Scientist: What is the target, and where does the binder sit?

Colleague: It is an acylphosphatase from Bacillaceae. The binder, a nanobody, is modelled against a helix and the neighbouring strand. All structures and binding outcomes here are computed, with no experiment behind them.

Scientist: I'll number each chain sequentially, without an antibody scheme.

The target is: MVRLHITVSGNVQGVGYRYFAQMKASQFGITGWVRNLSEGGVEIVAVGDRENLEQFMDSLREGNPFSKVTDISFVELEDTEPFHSFKIKY

The starting nanobody is: EVQLVESGGGLVQPGGSLTLSCAASGFTFSTYKMAWYRQAPGKKRELVADISAKGYTIYMKSVKGRFTISRDNAKNSVYLQMNSLRAEDTAVYYCAASLWGSLERYWGQGTLVTVSS

Call the best design so far the template. In its CDR2, D50 forms a salt bridge with target R61 but lies near target D58, while Y56 rests against that arginine. How does D50→Y with Y56→P look for binding?

Colleague: Unremarkable, with predicted binding unchanged, so the template stays. Y50 hydrogen-bonds to target E54 and D58, and P56 still touches target R61. The new bonds may offset the lost salt bridge.

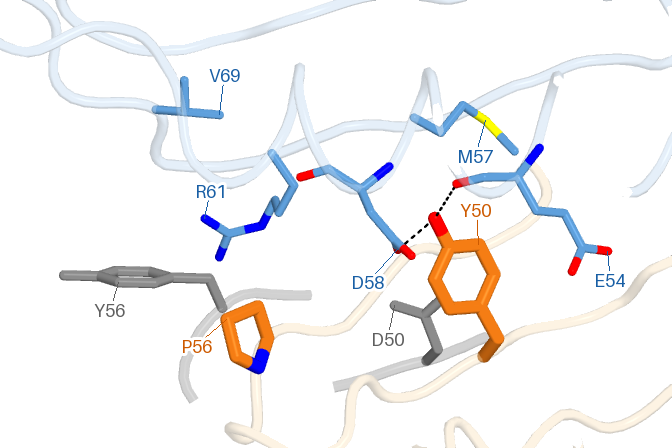
D50→Y and Y56→P near target E54, D58 and R61, with old side chains gray, new ones orange and target residues blue. Here and below, any dashes link polar atoms that lie close in one sampled model; the description keeps to bonds found in a majority of the models.

Scientist: Binder I58 nestles among target M57, R61, I72 and F74. Is I58→F an improvement or a regression?

Colleague: A large predicted regression, with no reliable placement of the binder. The ring is probably too bulky for this largely hydrophobic patch.

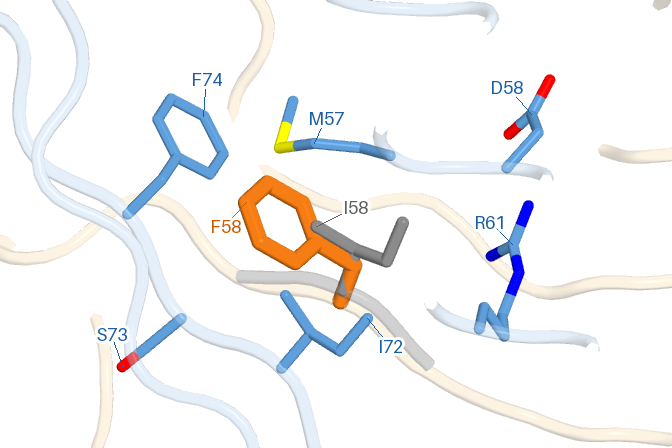
I58→F overlaid on the template's pose, with target M57, R61, I72 and F74.

Scientist: What does I58→Y at that patch, with D50→Y beside target R61, do to the strength of the complex?

Colleague: It greatly weakens it in the prediction, leaving the docking uncertain. Given the phenylalanine result, I suspect the ring at 58, though this variant doesn't isolate it.

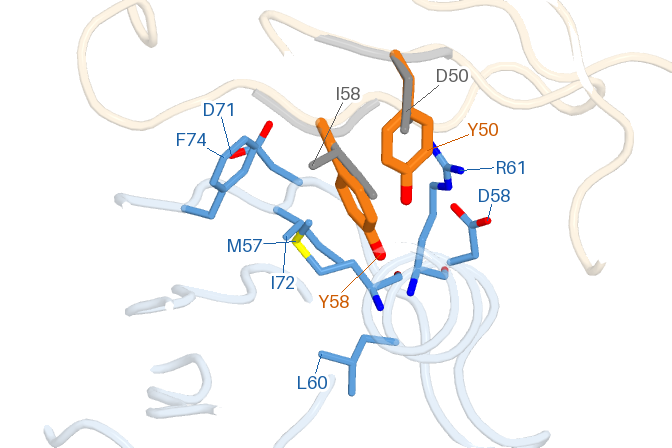
I58→Y and D50→Y overlaid on the template's pose, with target M57, D58, R61 and F74.

Scientist: In CDR1, K33 makes a salt bridge with target D58, close to the like charge of target R61. How does K33→I look?

Colleague: Poor; predicted binding deteriorates sharply, and no dependable arrangement emerges. The salt bridge seems to outweigh any repulsion.

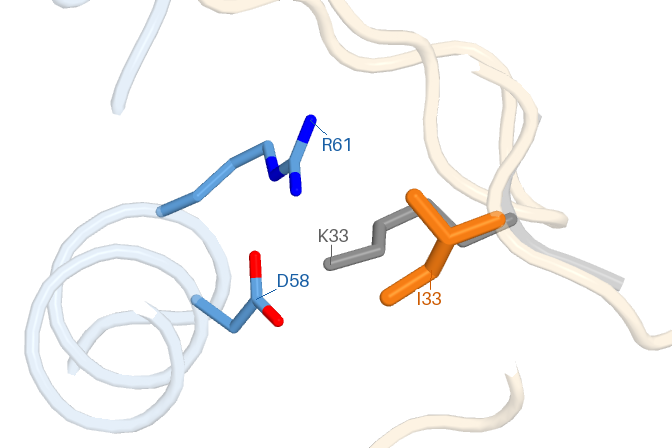
K33→I beside target D58 and R61.

Scientist: Binder D50 and S52 both contact target R61. Is D50→Y with S52→N an improvement or a regression?

Colleague: Neither; it is predicted to perform on par, and isn't kept. Both new residues lean on target D58, and Y50 hydrogen-bonds to the helix backbone, perhaps compensating for the lost arginine contacts.

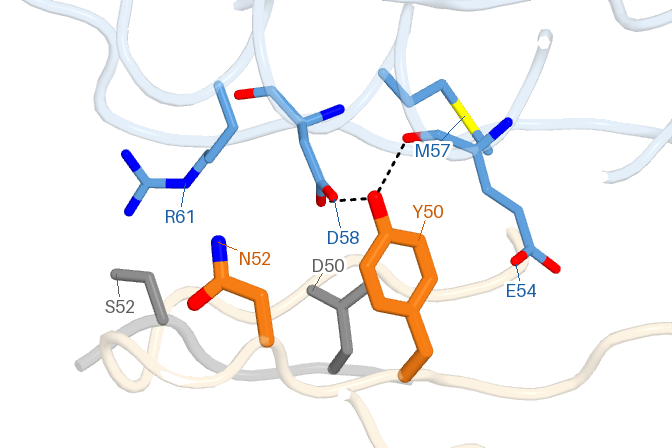
D50→Y and S52→N with target E54, D58 and R61.

Scientist: What does S52→F alone do, at that same contact with target R61?

Colleague: It weakens the modelled complex severely, and the binder has no convincing position. There may be too little room for a ring.

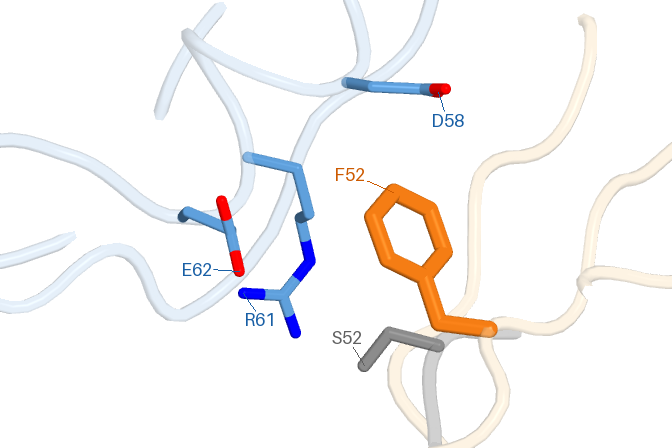
S52→F near target D58, R61 and E62.

Scientist: Back to the binder lysine that pairs with target D58. How does K33→L look?

Colleague: Poor; computed binding falls steeply, with no trustworthy pose. Like isoleucine, leucine has no charge to offer the aspartate, which likely explains both results.

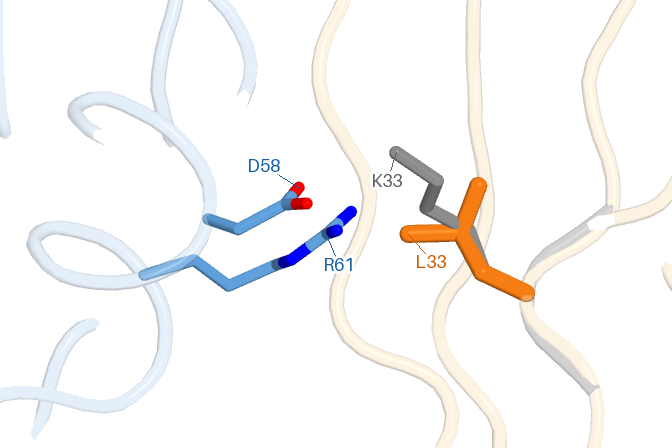
K33→L overlaid on the template's pose, with target D58 and R61.

Scientist: Is S52→D, replacing the serine against target R61, an improvement or a regression?

Colleague: A predicted improvement, and it becomes the template. D52 keeps the contact and adds a salt bridge, so the arginine now has two acidic partners, binder D50 and D52. A short, negative side chain appears to suit both the space and the charge.

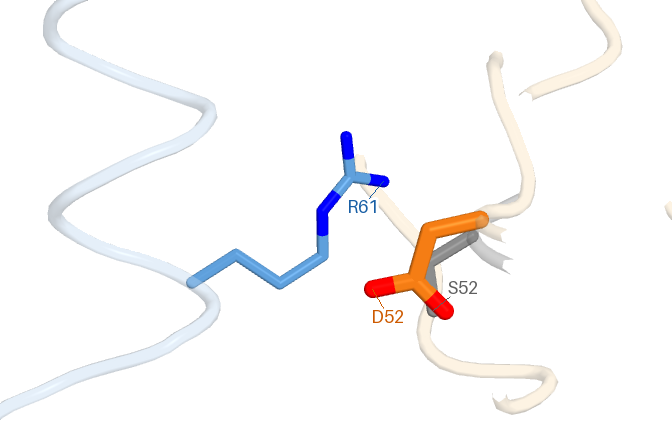
S52→D beside target R61.

Scientist: Binder I58 occupies the hydrophobic patch, while G101 in CDR3 has no consistent contact. What do I58→D and G101→H do to the complex?

Colleague: They are predicted to weaken it greatly, leaving its geometry unresolved. Burying a charge at 58 is a plausible cause, but the histidine may contribute.

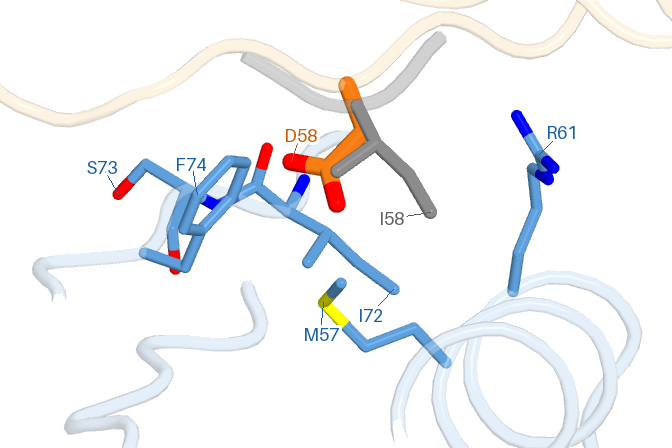
I58→D overlaid on the template's pose, with target M57, R61, I72 and F74.

Scientist: Binder I51 only grazes target R61, whereas D52 pairs with it. How does I51→Y with D52→Y look?

Colleague: Poor; expected binding deteriorates badly, without a credible docking. Trading the acid for a ring probably hurts, and tyrosine at 51 might also disturb the nanobody's own packing.

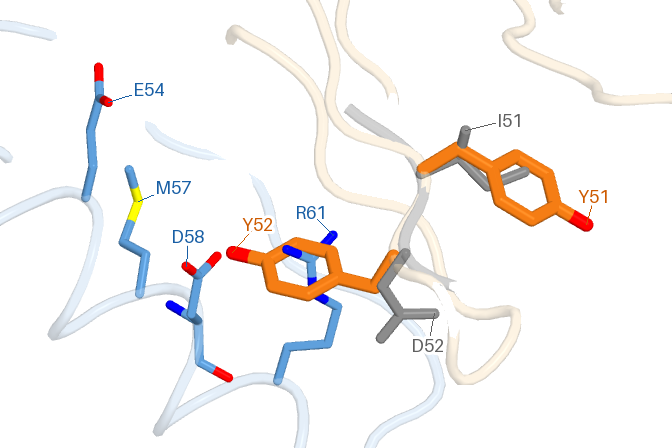
I51→Y and D52→Y overlaid on the template's pose, with target E54, M57, D58 and R61.

Scientist: Is D50→Y alone, replacing the other partner of target R61, an improvement or a regression?

Colleague: A large predicted regression. Y50 hydrogen-bonds to target E54 and D58, but binder D52 also loses hold of the arginine, so both salt bridges disappear. That may be why this tyrosine costs more here than in the two on-par variants, whose template has only one such bridge to lose.

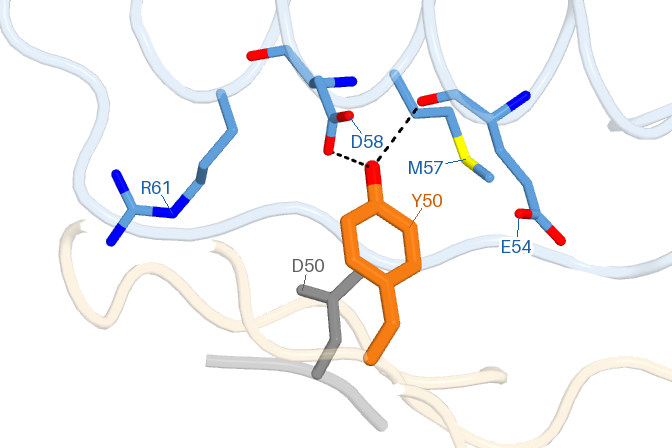
D50→Y with target E54, M57, D58 and R61.

Scientist: Binder Y56 touches target R61 and shares a backbone hydrogen bond with it, while W100 just brushes target D58 and E62. What do Y56→N and W100→S do to the complex?

Colleague: They strengthen it in the prediction, and both enter the template. N56 keeps the arginine contacts, and S100 hardly reaches the target. The gains lie next door: binder T57 hydrogen-bonds to target D71 and I72, and binder G101 to target Q55. Smaller side chains may let the loops settle closer, though neither replacement can be credited alone.

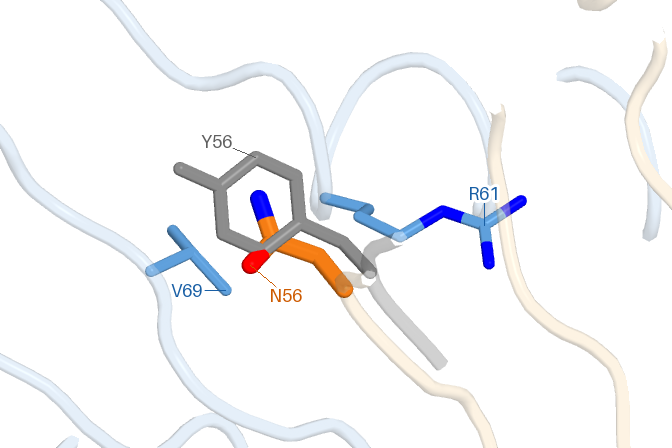
Y56→N near target R61 and V69.

Scientist: So binder T57 now bonds to target D71 and pairs backbones with target I72. How does T57→W look?

Colleague: Poor; predicted binding deteriorates. W57 loses both bonds and merely skims the surface. Its bulk probably holds the loop off the strand.

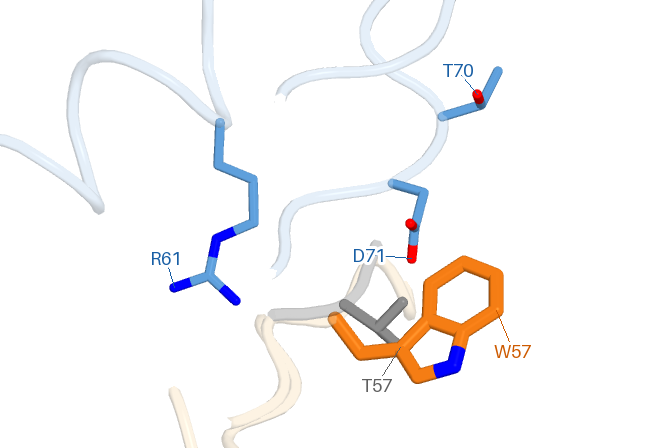
T57→W near target R61, T70 and D71.

Scientist: Binder N56 lies against target R61. Is N56→F an improvement or a regression?

Colleague: A predicted regression. F56 touches more of the target, from V69 through I72, but binder T57 and Y59 lose their backbone bonds to target I72. The ring seems to gain packing at the expense of strand pairing.

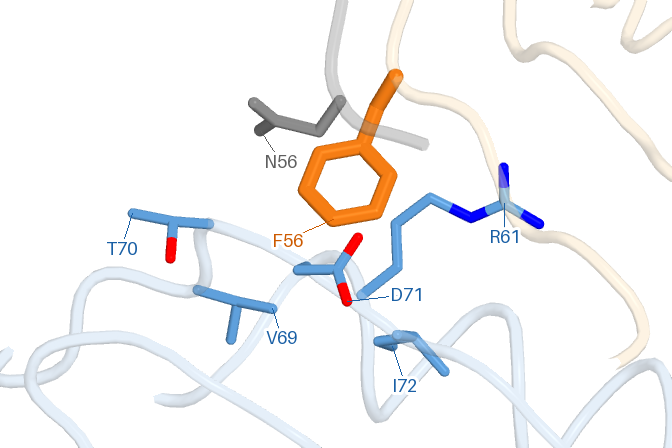
N56→F with target R61, V69, T70, D71 and I72.

Scientist: Take N56→I at that same arginine contact, with L103→K, where the binder's leucine meets target E51 and Q55. What does that do to the complex?

Colleague: It greatly strengthens the modelled complex, and this becomes the template. I56 adds packing against target V69 and T70 with the strand pairing intact, so it may fit where a ring doesn't. K103 keeps the leucine's contacts, and its charge may suit target E51, although no salt bridge appears. Their contributions can't be separated.

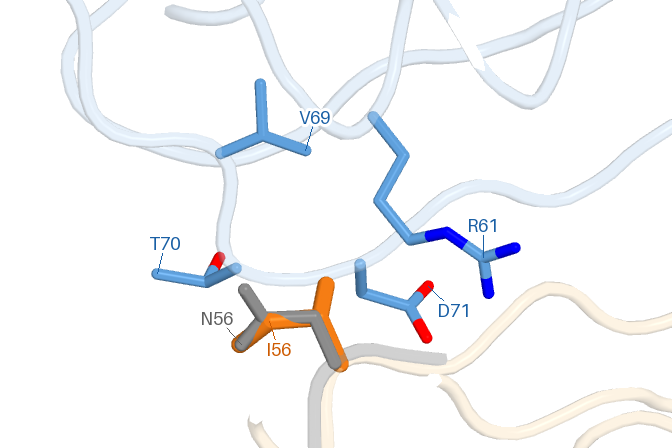
N56→I with target R61, V69, T70 and D71.

Scientist: Binder I58 sits in its hydrophobic patch, and Y59 pairs backbones with target I72 and F74. How does I58→K with Y59→R look?

Colleague: Poor; computed binding declines. K58 preserves the packing but puts a positive charge near target R61. R59 gains a salt bridge to target D71 as binder K64 loses its own. The likely net effect is added repulsion with no extra bridge.

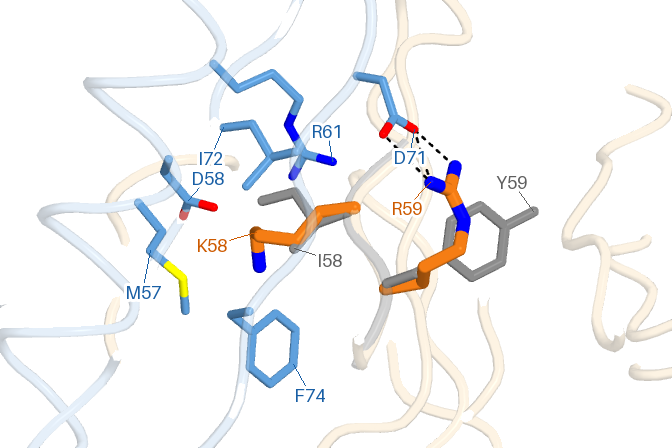
I58→K and Y59→R with target M57, R61, D71, I72 and F74.

Scientist: Is T57→K, replacing the threonine bonded to target D71 and I72, an improvement or a regression?

Colleague: Neither; predicted binding is on par, and threonine stays. K57 loses the bond to target D71 but keeps the backbone pairing, which suggests that the backbone matters more here.

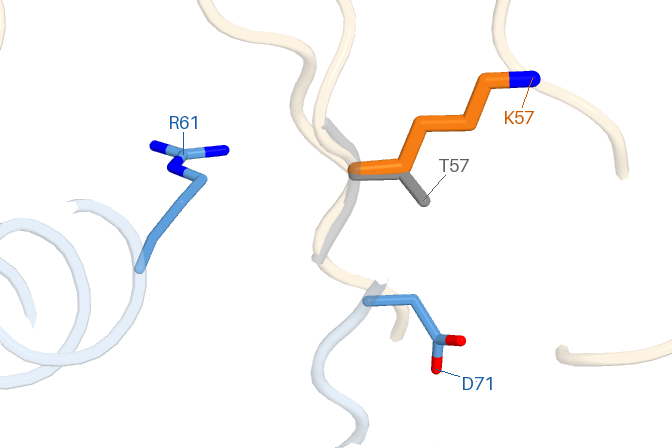
T57→K near target R61 and D71.

Scientist: Binder D50 still pairs with target R61 beside the like charge of target D58. What does D50→G do to the complex?

Colleague: It is expected to weaken it greatly. Glycine scarcely contacts the arginine, binder D52 loses its salt bridge too, and binder G101 loses its hydrogen bonds to the helix. D50 may hold the arginine in position for D52.

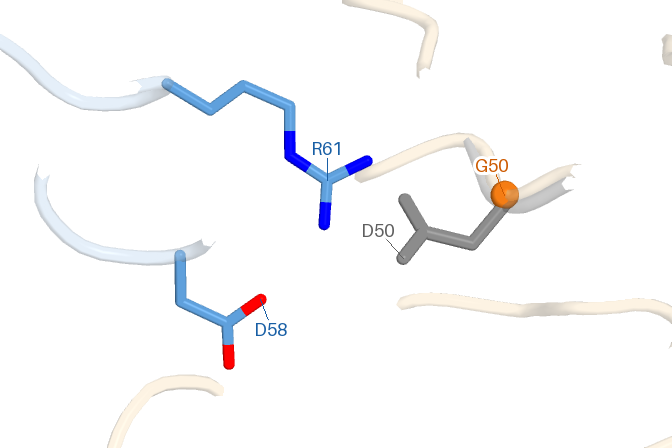
D50→G beside target D58 and R61.

Scientist: Binder K33 pairs with target D58, which binder S100 only brushes. How does K33→V with S100→D look?

Colleague: Poor; predicted binding drops sharply. V33 cannot make the salt bridge, and D100 lies near the acidic target D58 and E62. Lost attraction and new repulsion probably combine.

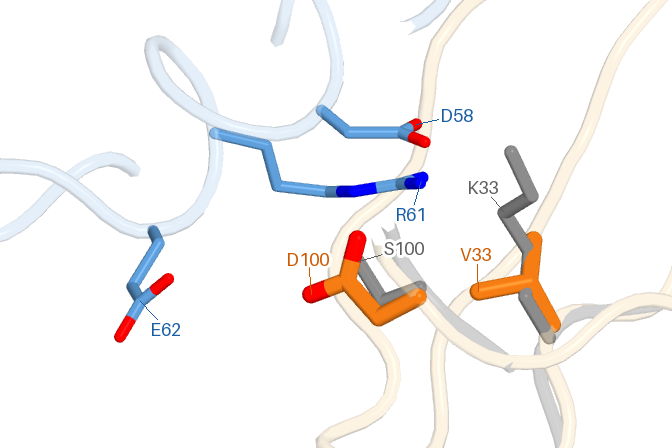
K33→V and S100→D with target D58, R61 and E62.

Scientist: Which design ranks best overall?

Colleague: The one carrying S52→D, Y56→I, W100→S and L103→K. It is predicted to bind far better than the start, with a confidently modelled interface.

Its sequence is: EVQLVESGGGLVQPGGSLTLSCAASGFTFSTYKMAWYRQAPGKKRELVADIDAKGITIYMKSVKGRFTISRDNAKNSVYLQMNSLRAEDTAVYYCAASLSGSKERYWGQGTLVTVSS

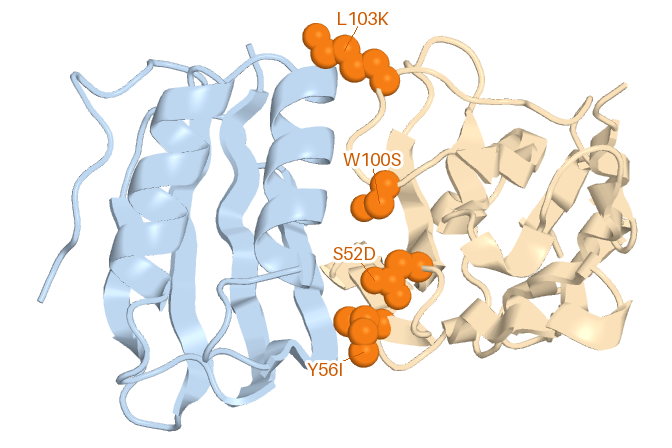
The final complex, with the target pale blue, the binder pale orange and side chains that differ from the start as orange spheres.

Scientist: What does this target want from a binder?

Colleague: Along the helix, the predictions favor matched charges: lysine at binder 33 for target D58, and aspartates at 50 and 52 for target R61. Toward the strand, they favor isoleucines at binder 56 and 58, with the backbones of binder 57, 59 and 61 paired to target I72 and F74. Serine at binder 100 and lysine at 103 are favored too, though each only alongside another replacement.

Other binder contacts are present but never varied: Y37 and R105 with target E54, L47 and M60 with target F74, and K64 with target D71.

On the binder, the predictions argue against hydrophobic replacements at 33, losing D50 once D52 is present, rings at 52 and 56 through 58, and probably a charge at 58 or an acid at 100. Extra contact seems to help only when the salt bridges and strand pairing survive.